# An antibody against a peptidase S24/S26 domain

A lysine stood out on this target, its long, charged side chain lying beside a low patch of alanines and glycine. The target was a peptidase S24/S26A/S26B/S26C domain-containing protein from unclassified Elusimicrobiota, possibly just one domain of it, and the binder was an antibody Fv. All structures and binding effects described here came from computation rather than measurement.

Target sequence: MKSGVEAFRLEGASMFPVFKPGGVVFVLSCSPHTSAFSLSAGDCAVYEFEGRTLLHRVVKAGAAGACFSDDAGRIKPHYVPWSAVRGKVVSRNPFAGGLAGFVYSRGRSLVFPLLNFLGLLPVQ

Starting antibody: VH: EVQLVESGGGVVQPGRSLRLSCAASEFTFSKHEMHWVRQAPGKGLEWVALIWYDGKDKYYADSVKGRFTISRDNSKNTLYLQMNSLRAEDTAVYYCARDKYDPTSPYFAMDVWGQGTTVTVSS VL: EIVMTQSPAFMSATPGDKVNISCKASQDVRDFLNWYQQKPGEAAIFIIQEATILNPGISPRFSGSGYGTDFTLTINNIESEDAAYYFCLQTDKFPLTFGGGTKVEIK

The two are predicted to dock like this:
């Protein structure tokens, strides 16, 4: 029982390198039932927050919503109700969700200084 | 000191309605989710309802769904519980409770409770 | 709905005892577990969040443990002021559900 698929163009580098600036991401649009039960730590979602549409990673899901954070660590983690979630990101990149995405996001802080030293991070 | 004061309890016949109020003071009411919890005489605690800080999302126990409505007026720092089609099993002390403010946390924690207001439903 | 089962329903303790109160969930609730104290005629007081985190201002004689389905509230060196009902609450899934409570009396 799937909702429709929606495409979004990503702006900024907050999810680099898993999602690149200017890239297109596909989102499985959520019903209230689907969003409440389909997102877990490590998944990515598109959601509404403070009048903006954002794409970030689930840190921890609860009964009424989830805490989201960006992989770059540039935005404060914040709690978002399920009613504000537009949909779950679907991607062939194995680090875009699930346990692999969660582990990647937790370990990224160890790798990020090396990437910056090598000039592989986008300029903001 | 943070305070929650419930009012509007009373004795009513089955099938009637009551509206409970909870006045909040000494904290920023509009930042906190709010709960109603009830306790029947000689019984344990039962969670009744939750309302999101902005009033947009509401959740109910199955025992009250469709009969009770939680609401809030952030301009008046007041939480409400509209109780329709009251039954004898709704007889309880009704507490309002503040949820702890943590904008990064998915956990609920009812960190401050009111003194309660008594609702008695009897023929 | 997740059923929270507390045991024992009632216990009597002597000042200075170590008391353990059990709370078991019918499904995995991770660490989404709170503990509350309720003295007769009073509203509940928040003691433990996230199964193990002591609420500031609560005596360090209280501690919580557990993860998943089995949880314990421990009261070390129990005092007469600790006589109360103790309730666990799971907050992992709606509806939020309390345990049936444990009445602790002090001799």
């Amino acid at each position: 029982m799937k909702s429709g698929v929606e495409a979004f163009r990503l702006e900024g580098a907050s999810m680099f390198p898993v999602f690149k600036p200017g890239g297109v991401v596909f989102v499985l649009s959520c019903s209230p039932h689907t969003s409440a039960f389909s997102l877990s730590a490590g998944d990515c979602a598109v959601y509404e927050f403070e009048g903006r549409t954002l794409l970030h990673r689930v840190v921890k899901a609860g009964a009424a919503g989830a805490c989201f954070s960006d992989d770059a660590g540039r935005i404060k983690p914040h709690y978002v109700p399920w009613s504000a979630v537009r949909g779950k990101v679907v991607s062939r990149n194995p680090f875009a969700g699930g346990l692999a995405g969660f582990v990647y996001s937790r370990g990224r802080s160890l790798v990020f200084p090396l990437l910056n030293f090598l000039g592989l991070l986008p300029v903001q | 000191e943070v305070q929650l004061v419930e009012s509007g309890g009373g004795v009513v016949q089955p099938g009637r309605s009551l509206r409970l109020s909870c006045a909040a003071s000494e904290f920023t009411f509009s930042k906190h989710e709010m709960h109603w919890v009830r306790q029947a005489p000689g019984k344990g605690l039962e969670w009744v309802a939750l309302i999101w800080y902005d009033g947009k999302d509401k959740y109910y126990a199955d025992s009250v769904k469709g009969r009770f409505t939680i609401s809030r007026d952030n301009s008046k720092n007041t939480l409400y519980l509209q109780m329709n089609s009251l039954r004898a099993e709704d007889t309880a002390v009704y507490y309002c409770a503040r949820d702890k403010y943590d904008p990064t946390s998915p956990y609920f924690a009812m960190d401050v409770w009111g003194q309660g207001t008594t609702v008695t439903v009897s023929s | 709905e997740i059923v929270m089962t507390q045991s024992p329903a009632f216990m009597s303790a002597t000042p200075g005892d170590k008391v353990n109160i059990s709370c078991k969930a019918s499904q995995d609730v991770r660490d989404f577990l709170n503990w509350y104290q309720q003295k007769p005629g009073e509203a509940a007081i928040f003691i433990i969040q996230e199964a193990t985190i002591l609420n500031p201002g609560i005596s360090p004689r209280f501690s919580g443990s557990g993860y998943g389905t089995d949880f314990t509230l421990t009261i070390n060196n129990i005092e007469s002021e600790d006589a109360a009902y103790y309730f666990c609450l799971q907050t992992d899934k709606f509806p939020l559900t309390f345990g049936g409570g444990t009445k602790v009396e002090i001799k």

Numbering ran sequentially along each chain, not by an antibody scheme. Below, antibody residues are marked heavy-chain or light-chain.

In the starting model, target Lys60 met heavy-chain Pro106 and Tyr107 and light-chain Phe32. Aromatic side chains from both chains gathered around target Ala63 and Ala64, while heavy-chain CDR-H2 and CDR-H3 reached target Tyr79. Each variant was built on, and compared with, the best design so far, called the template.

## The heavy chain at target Ala64 and Tyr79

Heavy-chain F108N sent computed binding down, and the starting design remained the template. The phenylalanine, in CDR-H3, had rested against target Ala64, whereas the asparagine variant could not be placed reliably on the target. A small polar amide was probably a poor replacement for a ring beside an alanine methyl group.

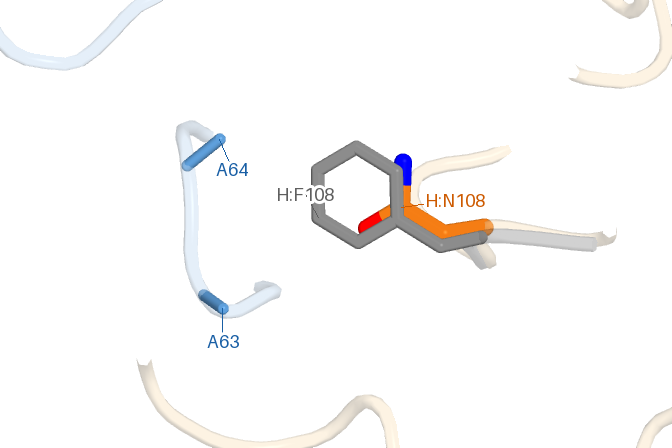
Heavy-chain F108N is shown with the old side chain in gray, the new one in orange, and target Ala63 and Ala64 in blue. Throughout, dashed lines are the polar contacts of just the one model drawn; the text goes by what most predictions agree on, which may be fewer bonds.

With heavy-chain W52F + P103E, computed binding went up, and this variant became the template. In CDR-H2, the smaller Phe52 kept the tryptophan's contacts with target Ala64, Tyr79 and Pro81. In CDR-H3, Glu103 retained the backbone-to-backbone hydrogen bond with target Tyr79 and added a salt bridge to target Lys76. Either substitution, or both, could have produced the gain.

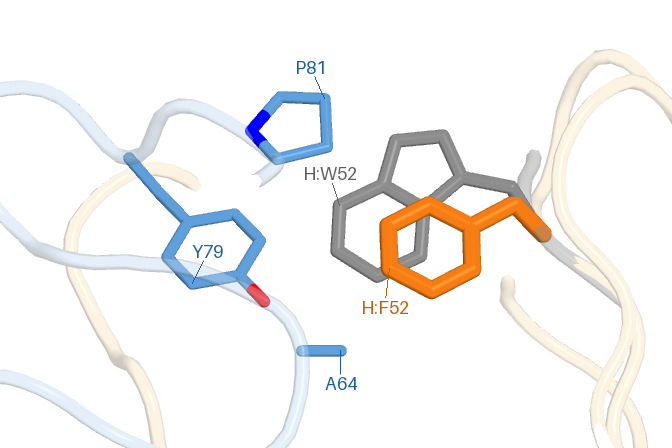
Heavy-chain W52F is shown with target Ala64, Tyr79 and Pro81.

Heavy-chain F52W restored the tryptophan, and computed binding fell sharply. No dependable model remained to show what became of the contacts with target Ala64, Tyr79 and Pro81. The smaller ring evidently mattered alongside heavy-chain Glu103, and it stayed. Because tryptophan had fitted in the starting design, the preference seemed to depend on context.

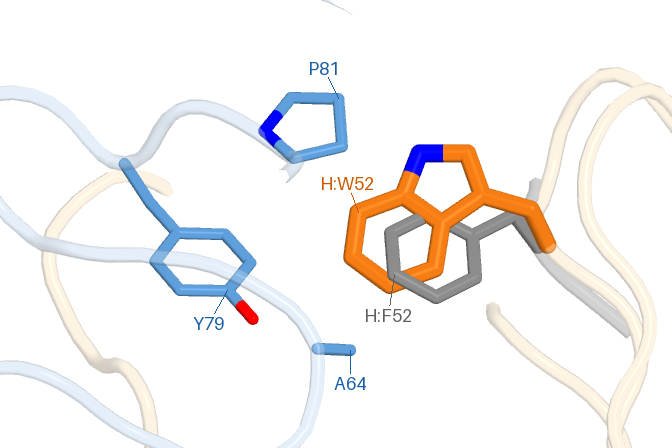
Heavy-chain F52W appears beside target Ala64, Tyr79 and Pro81.

## Around target Lys60 and Ala63

Heavy-chain Y107R + light-chain F94L drove computed binding far down. Heavy-chain Tyr107 had lain along target Lys60 and hydrogen-bonded to it, while light-chain Phe94, in CDR-L3, had covered target Ala63 and Ala64. The variant's position on the target was uncertain. Repulsion between arginine and lysine and the loss of a flat ring were both plausible causes, which this pair could not separate.

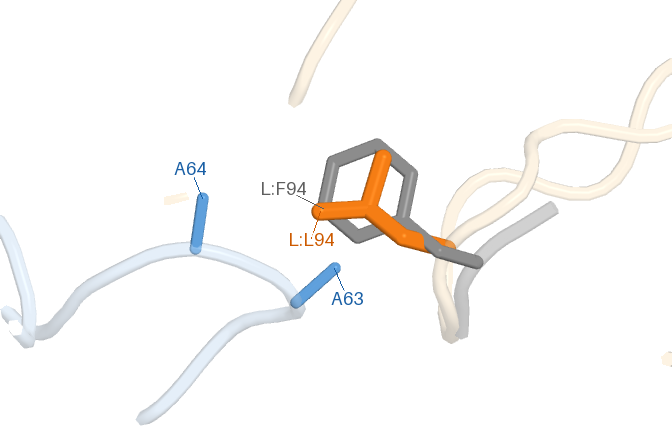
Light-chain F94L is shown with target Ala63 and Ala64.

Light-chain F94V, made alone, lowered computed binding greatly and gave no trustworthy complex. Valine is hydrophobic but short and branched, so it probably could not span target Ala63 and Ala64 as the phenylalanine had. Hydrophobic character alone appeared insufficient here.

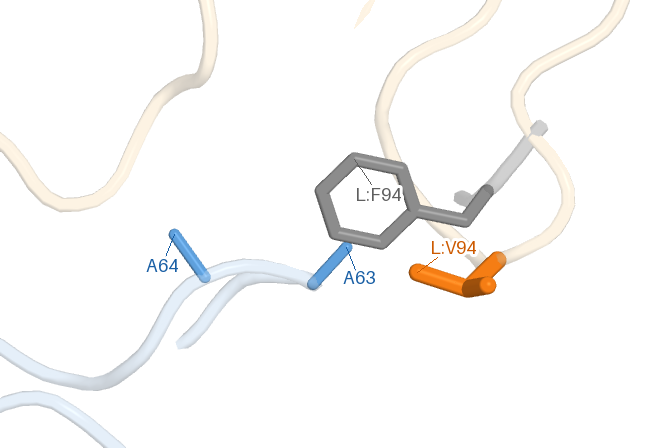
Light-chain F94V appears next to target Ala63 and Ala64.

After heavy-chain Y107K, computed binding dropped steeply. A ring that had supported and hydrogen-bonded to target Lys60 gave way to a flexible, positively charged chain. Repulsion between the lysines was a reasonable inference, consistent with the earlier arginine variant, although no reliable structure was available to show it.

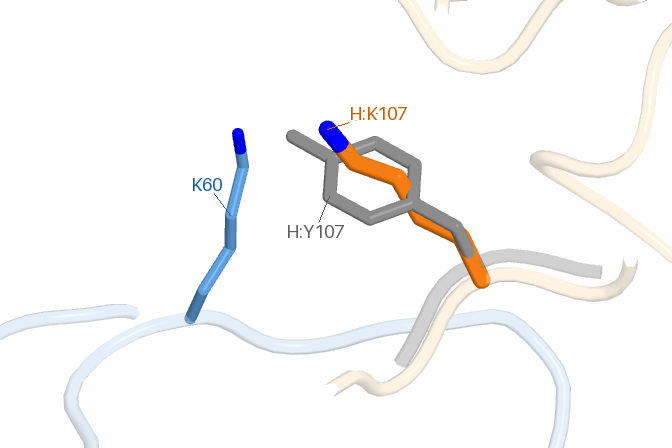
Heavy-chain Y107K is shown with target Lys60.

Light-chain K93F took computed binding a long way down. This CDR-L3 lysine had only grazed target Ala63, yet the variant had no well-defined bound arrangement. So faint a contact did not explain the loss; an effect on the loop's shape was one possibility.

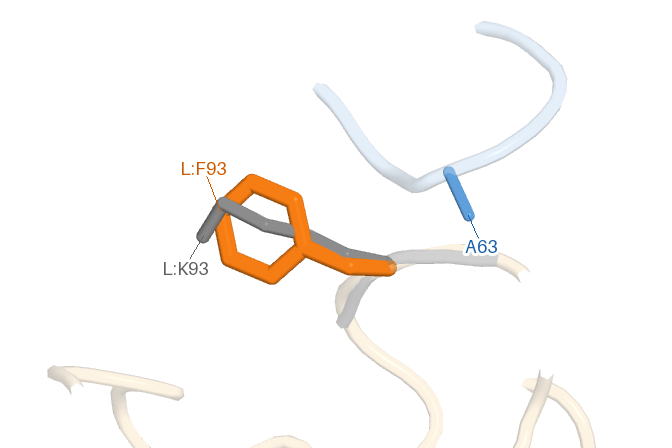
Light-chain K93F is overlaid on the template's pose near target Ala63.

For heavy-chain Y59W + light-chain F94D, computed binding went down heavily. Heavy-chain Tyr59, in CDR-H2, had shared target Ala64 with light-chain Phe94, which also touched target Ala63. The new contacts could not be established. Burying an aspartate against methyl groups was likely costly, but the bulkier tryptophan may have contributed too.

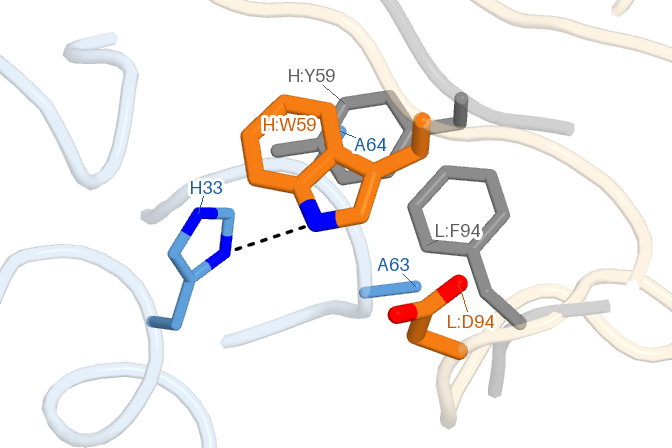
Light-chain F94D and heavy-chain Y59W are shown with target His33, Ala63 and Ala64.

Light-chain F94Y added a hydroxyl to the ring, and computed binding fell far below the template's. The packing over target Ala63 and Ala64 gave way to an uncertain placement. Perhaps the hydroxyl lacked room or a hydrogen-bond partner. Together with the other replacements here, this suggested a need for both the shape and the nonpolar character of phenylalanine.

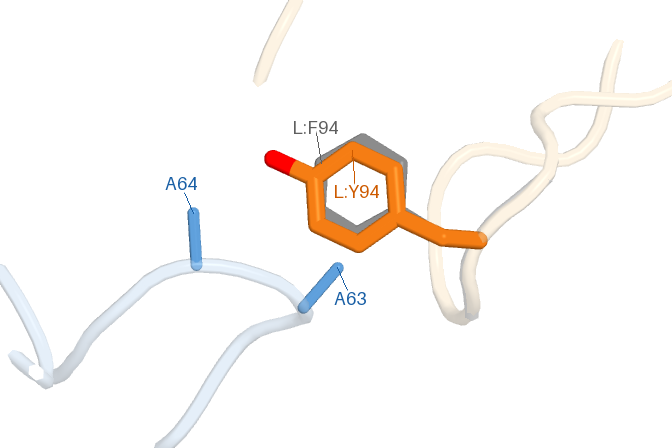
Light-chain F94Y is laid onto the template's pose beside target Ala63 and Ala64.

Heavy-chain F108V + light-chain D92I brought a large fall in computed binding. Heavy-chain Phe108 had pressed against target Ala64, while light-chain Asp92, in CDR-L3, had just brushed target Gly62 and Ala63. No convincing complex emerged. Losing the ring fitted the earlier asparagine result, though the isoleucine could also have been responsible.

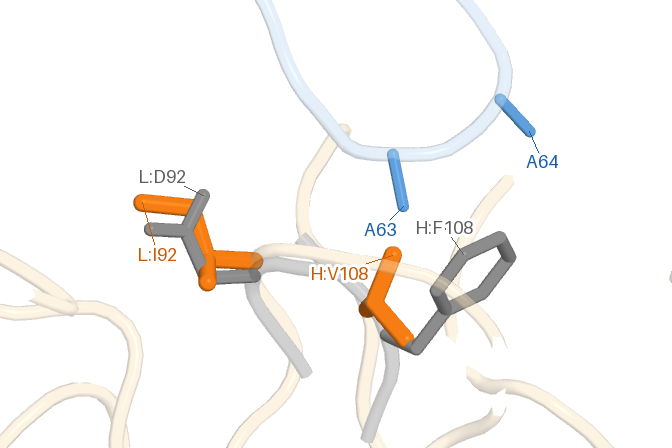
Light-chain D92I and heavy-chain F108V are superimposed on the template's pose with target Ala63 and Ala64.

Heavy-chain Y107D left computed binding about level, so the template kept its tyrosine. The aspartate gave up the contacts with target Lys60 and formed no lasting ones of its own, but neighbouring heavy-chain Pro106 gained packing against target Ala61 and Gly62. That gain may have offset the loss. A negative charge near the target lysine also seemed easier to accommodate than a positive one.

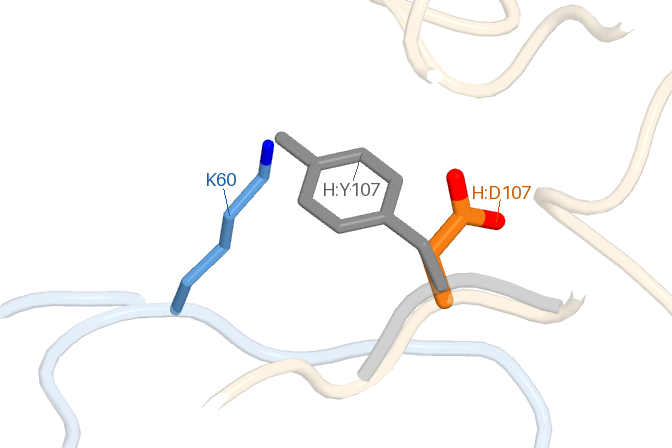
Heavy-chain Y107D appears beside target Lys60.

With light-chain D31W + F32Y, both in CDR-L1, computed binding went down sharply. Light-chain Asp31 had formed a salt bridge with target Lys60, and light-chain Phe32 had lain against target Lys60 and Gly62. The variant could not be positioned with confidence. Removing the lysine's charge partner was a likely cost, but it could not be distinguished from the added bulk or the new hydroxyl.

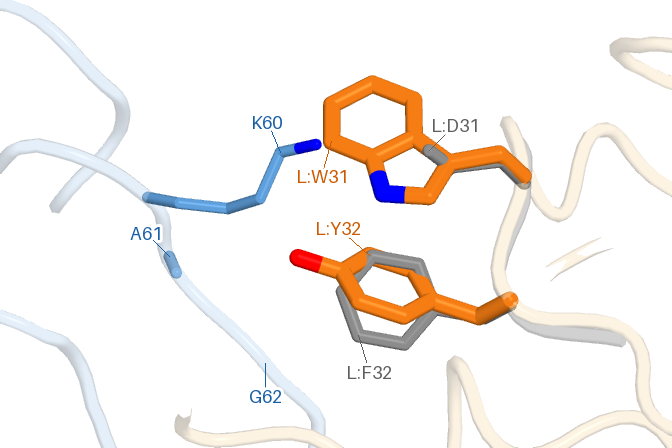
Light-chain D31W and F32Y are overlaid on the template's pose with target Lys60, Ala61 and Gly62.

## CDR-H3 and CDR-L3, from target Tyr79 to Ala63

Heavy-chain E103R + Y107F left computed binding essentially unchanged and was not carried forward. The arginine lost the salt bridge to target Lys76 but kept the backbone hydrogen bond with target Tyr79. The phenylalanine still leaned on target Lys60, without the tyrosine's hydrogen bond, and heavy-chain Pro106 picked up target Ala61. The substitutions might each have been neutral, or might have cancelled.

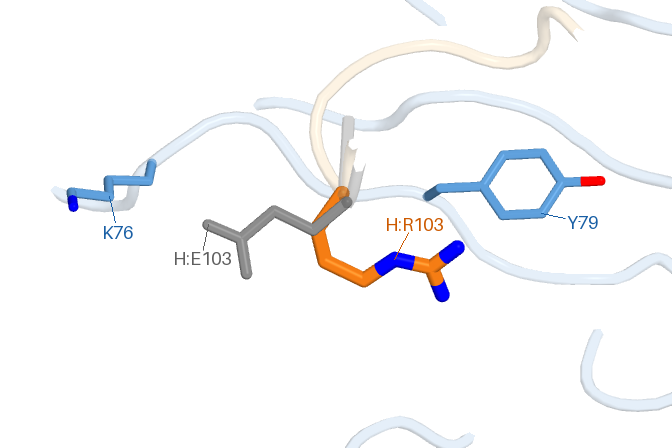
Heavy-chain E103R is shown with target Lys76 and Tyr79.

Heavy-chain E103R alone raised computed binding and gave the new template. Again the backbone bond to target Tyr79 persisted and the salt bridge to target Lys76 disappeared, so the contacts did not account for the rise. Comparison with the preceding variant suggested that, alongside heavy-chain Arg103, the hydroxyl of heavy-chain Tyr107 was useful, probably through its bond to target Lys60.

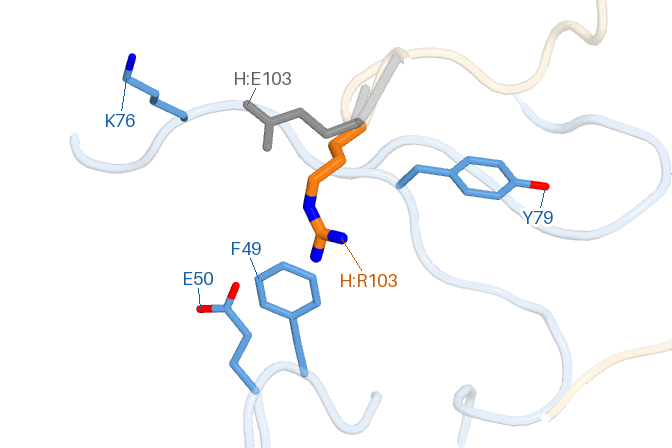
Heavy-chain E103R appears with target Phe49, Glu50, Lys76 and Tyr79.

Heavy-chain D99R + light-chain L96F moved computed binding up, and both substitutions were kept. In CDR-L3, the new phenylalanine reached target Ala63, where leucine had made no consistent contact. Heavy-chain position 99, in CDR-H3, had no stable contact with the target before or after. Elsewhere, heavy-chain Pro106 gained target Gly62, and heavy-chain Phe108 gained target Tyr79. Closer packing plausibly explained the rise, but neither substitution was tested alone.

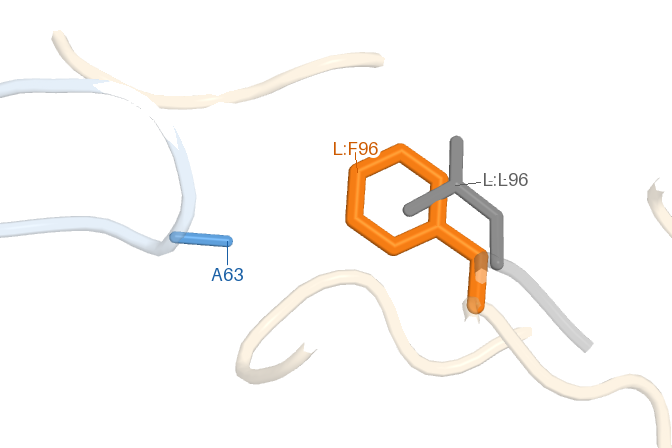
Light-chain L96F is shown with target Ala63.

## The whole interface

The best design carried heavy-chain W52F + D99R + P103R and light-chain L96F. Its computed binding was far above that of the starting antibody, and its interface was predicted with moderate confidence.

Final antibody: VH: EVQLVESGGGVVQPGRSLRLSCAASEFTFSKHEMHWVRQAPGKGLEWVALIFYDGKDKYYADSVKGRFTISRDNSKNTLYLQMNSLRAEDTAVYYCARRKYDRTSPYFAMDVWGQGTTVTVSS VL: EIVMTQSPAFMSATPGDKVNISCKASQDVRDFLNWYQQKPGEAAIFIIQEATILNPGISPRFSGSGYGTDFTLTINNIESEDAAYYFCLQTDKFPFTFGGGTKVEIK

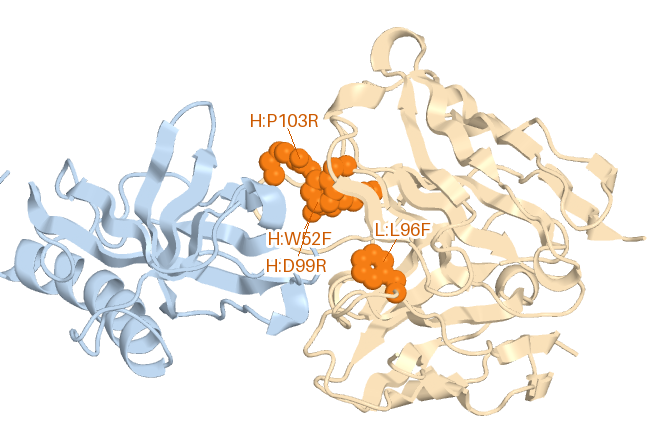
The final complex is shown with the target in pale blue, the antibody in pale orange, and side chains that differ from the start as orange spheres.

The predictions favored aromatic cover for target Ala63 and Ala64, supplied by heavy-chain Phe52, Tyr59 and Phe108 and light-chain Phe94 and Phe96. At target Lys60, they favored keeping the negative charge of light-chain Asp31, with packing from light-chain Phe32 and heavy-chain Pro106 and Tyr107. Heavy-chain position 103 held target Tyr79 through its backbone, and arginine was preferred there over glutamate despite the lost salt bridge. Hydrogen bonds from heavy-chain Asp57 to target Ser83 and from light-chain Arg30 to the backbone of target Ala61 persisted, though neither position was varied.

The predictions argued against replacing light-chain Phe94, even with tyrosine, against a positive charge at heavy-chain 107, and against phenylalanine at light-chain 93. Variants with a smaller side chain at heavy-chain 108 also lost computed binding, as did tryptophan at heavy-chain 52 alongside glutamate at 103. Overall, the modelled site preferred well-fitted rings over its alanines and no like charge beside its central lysine.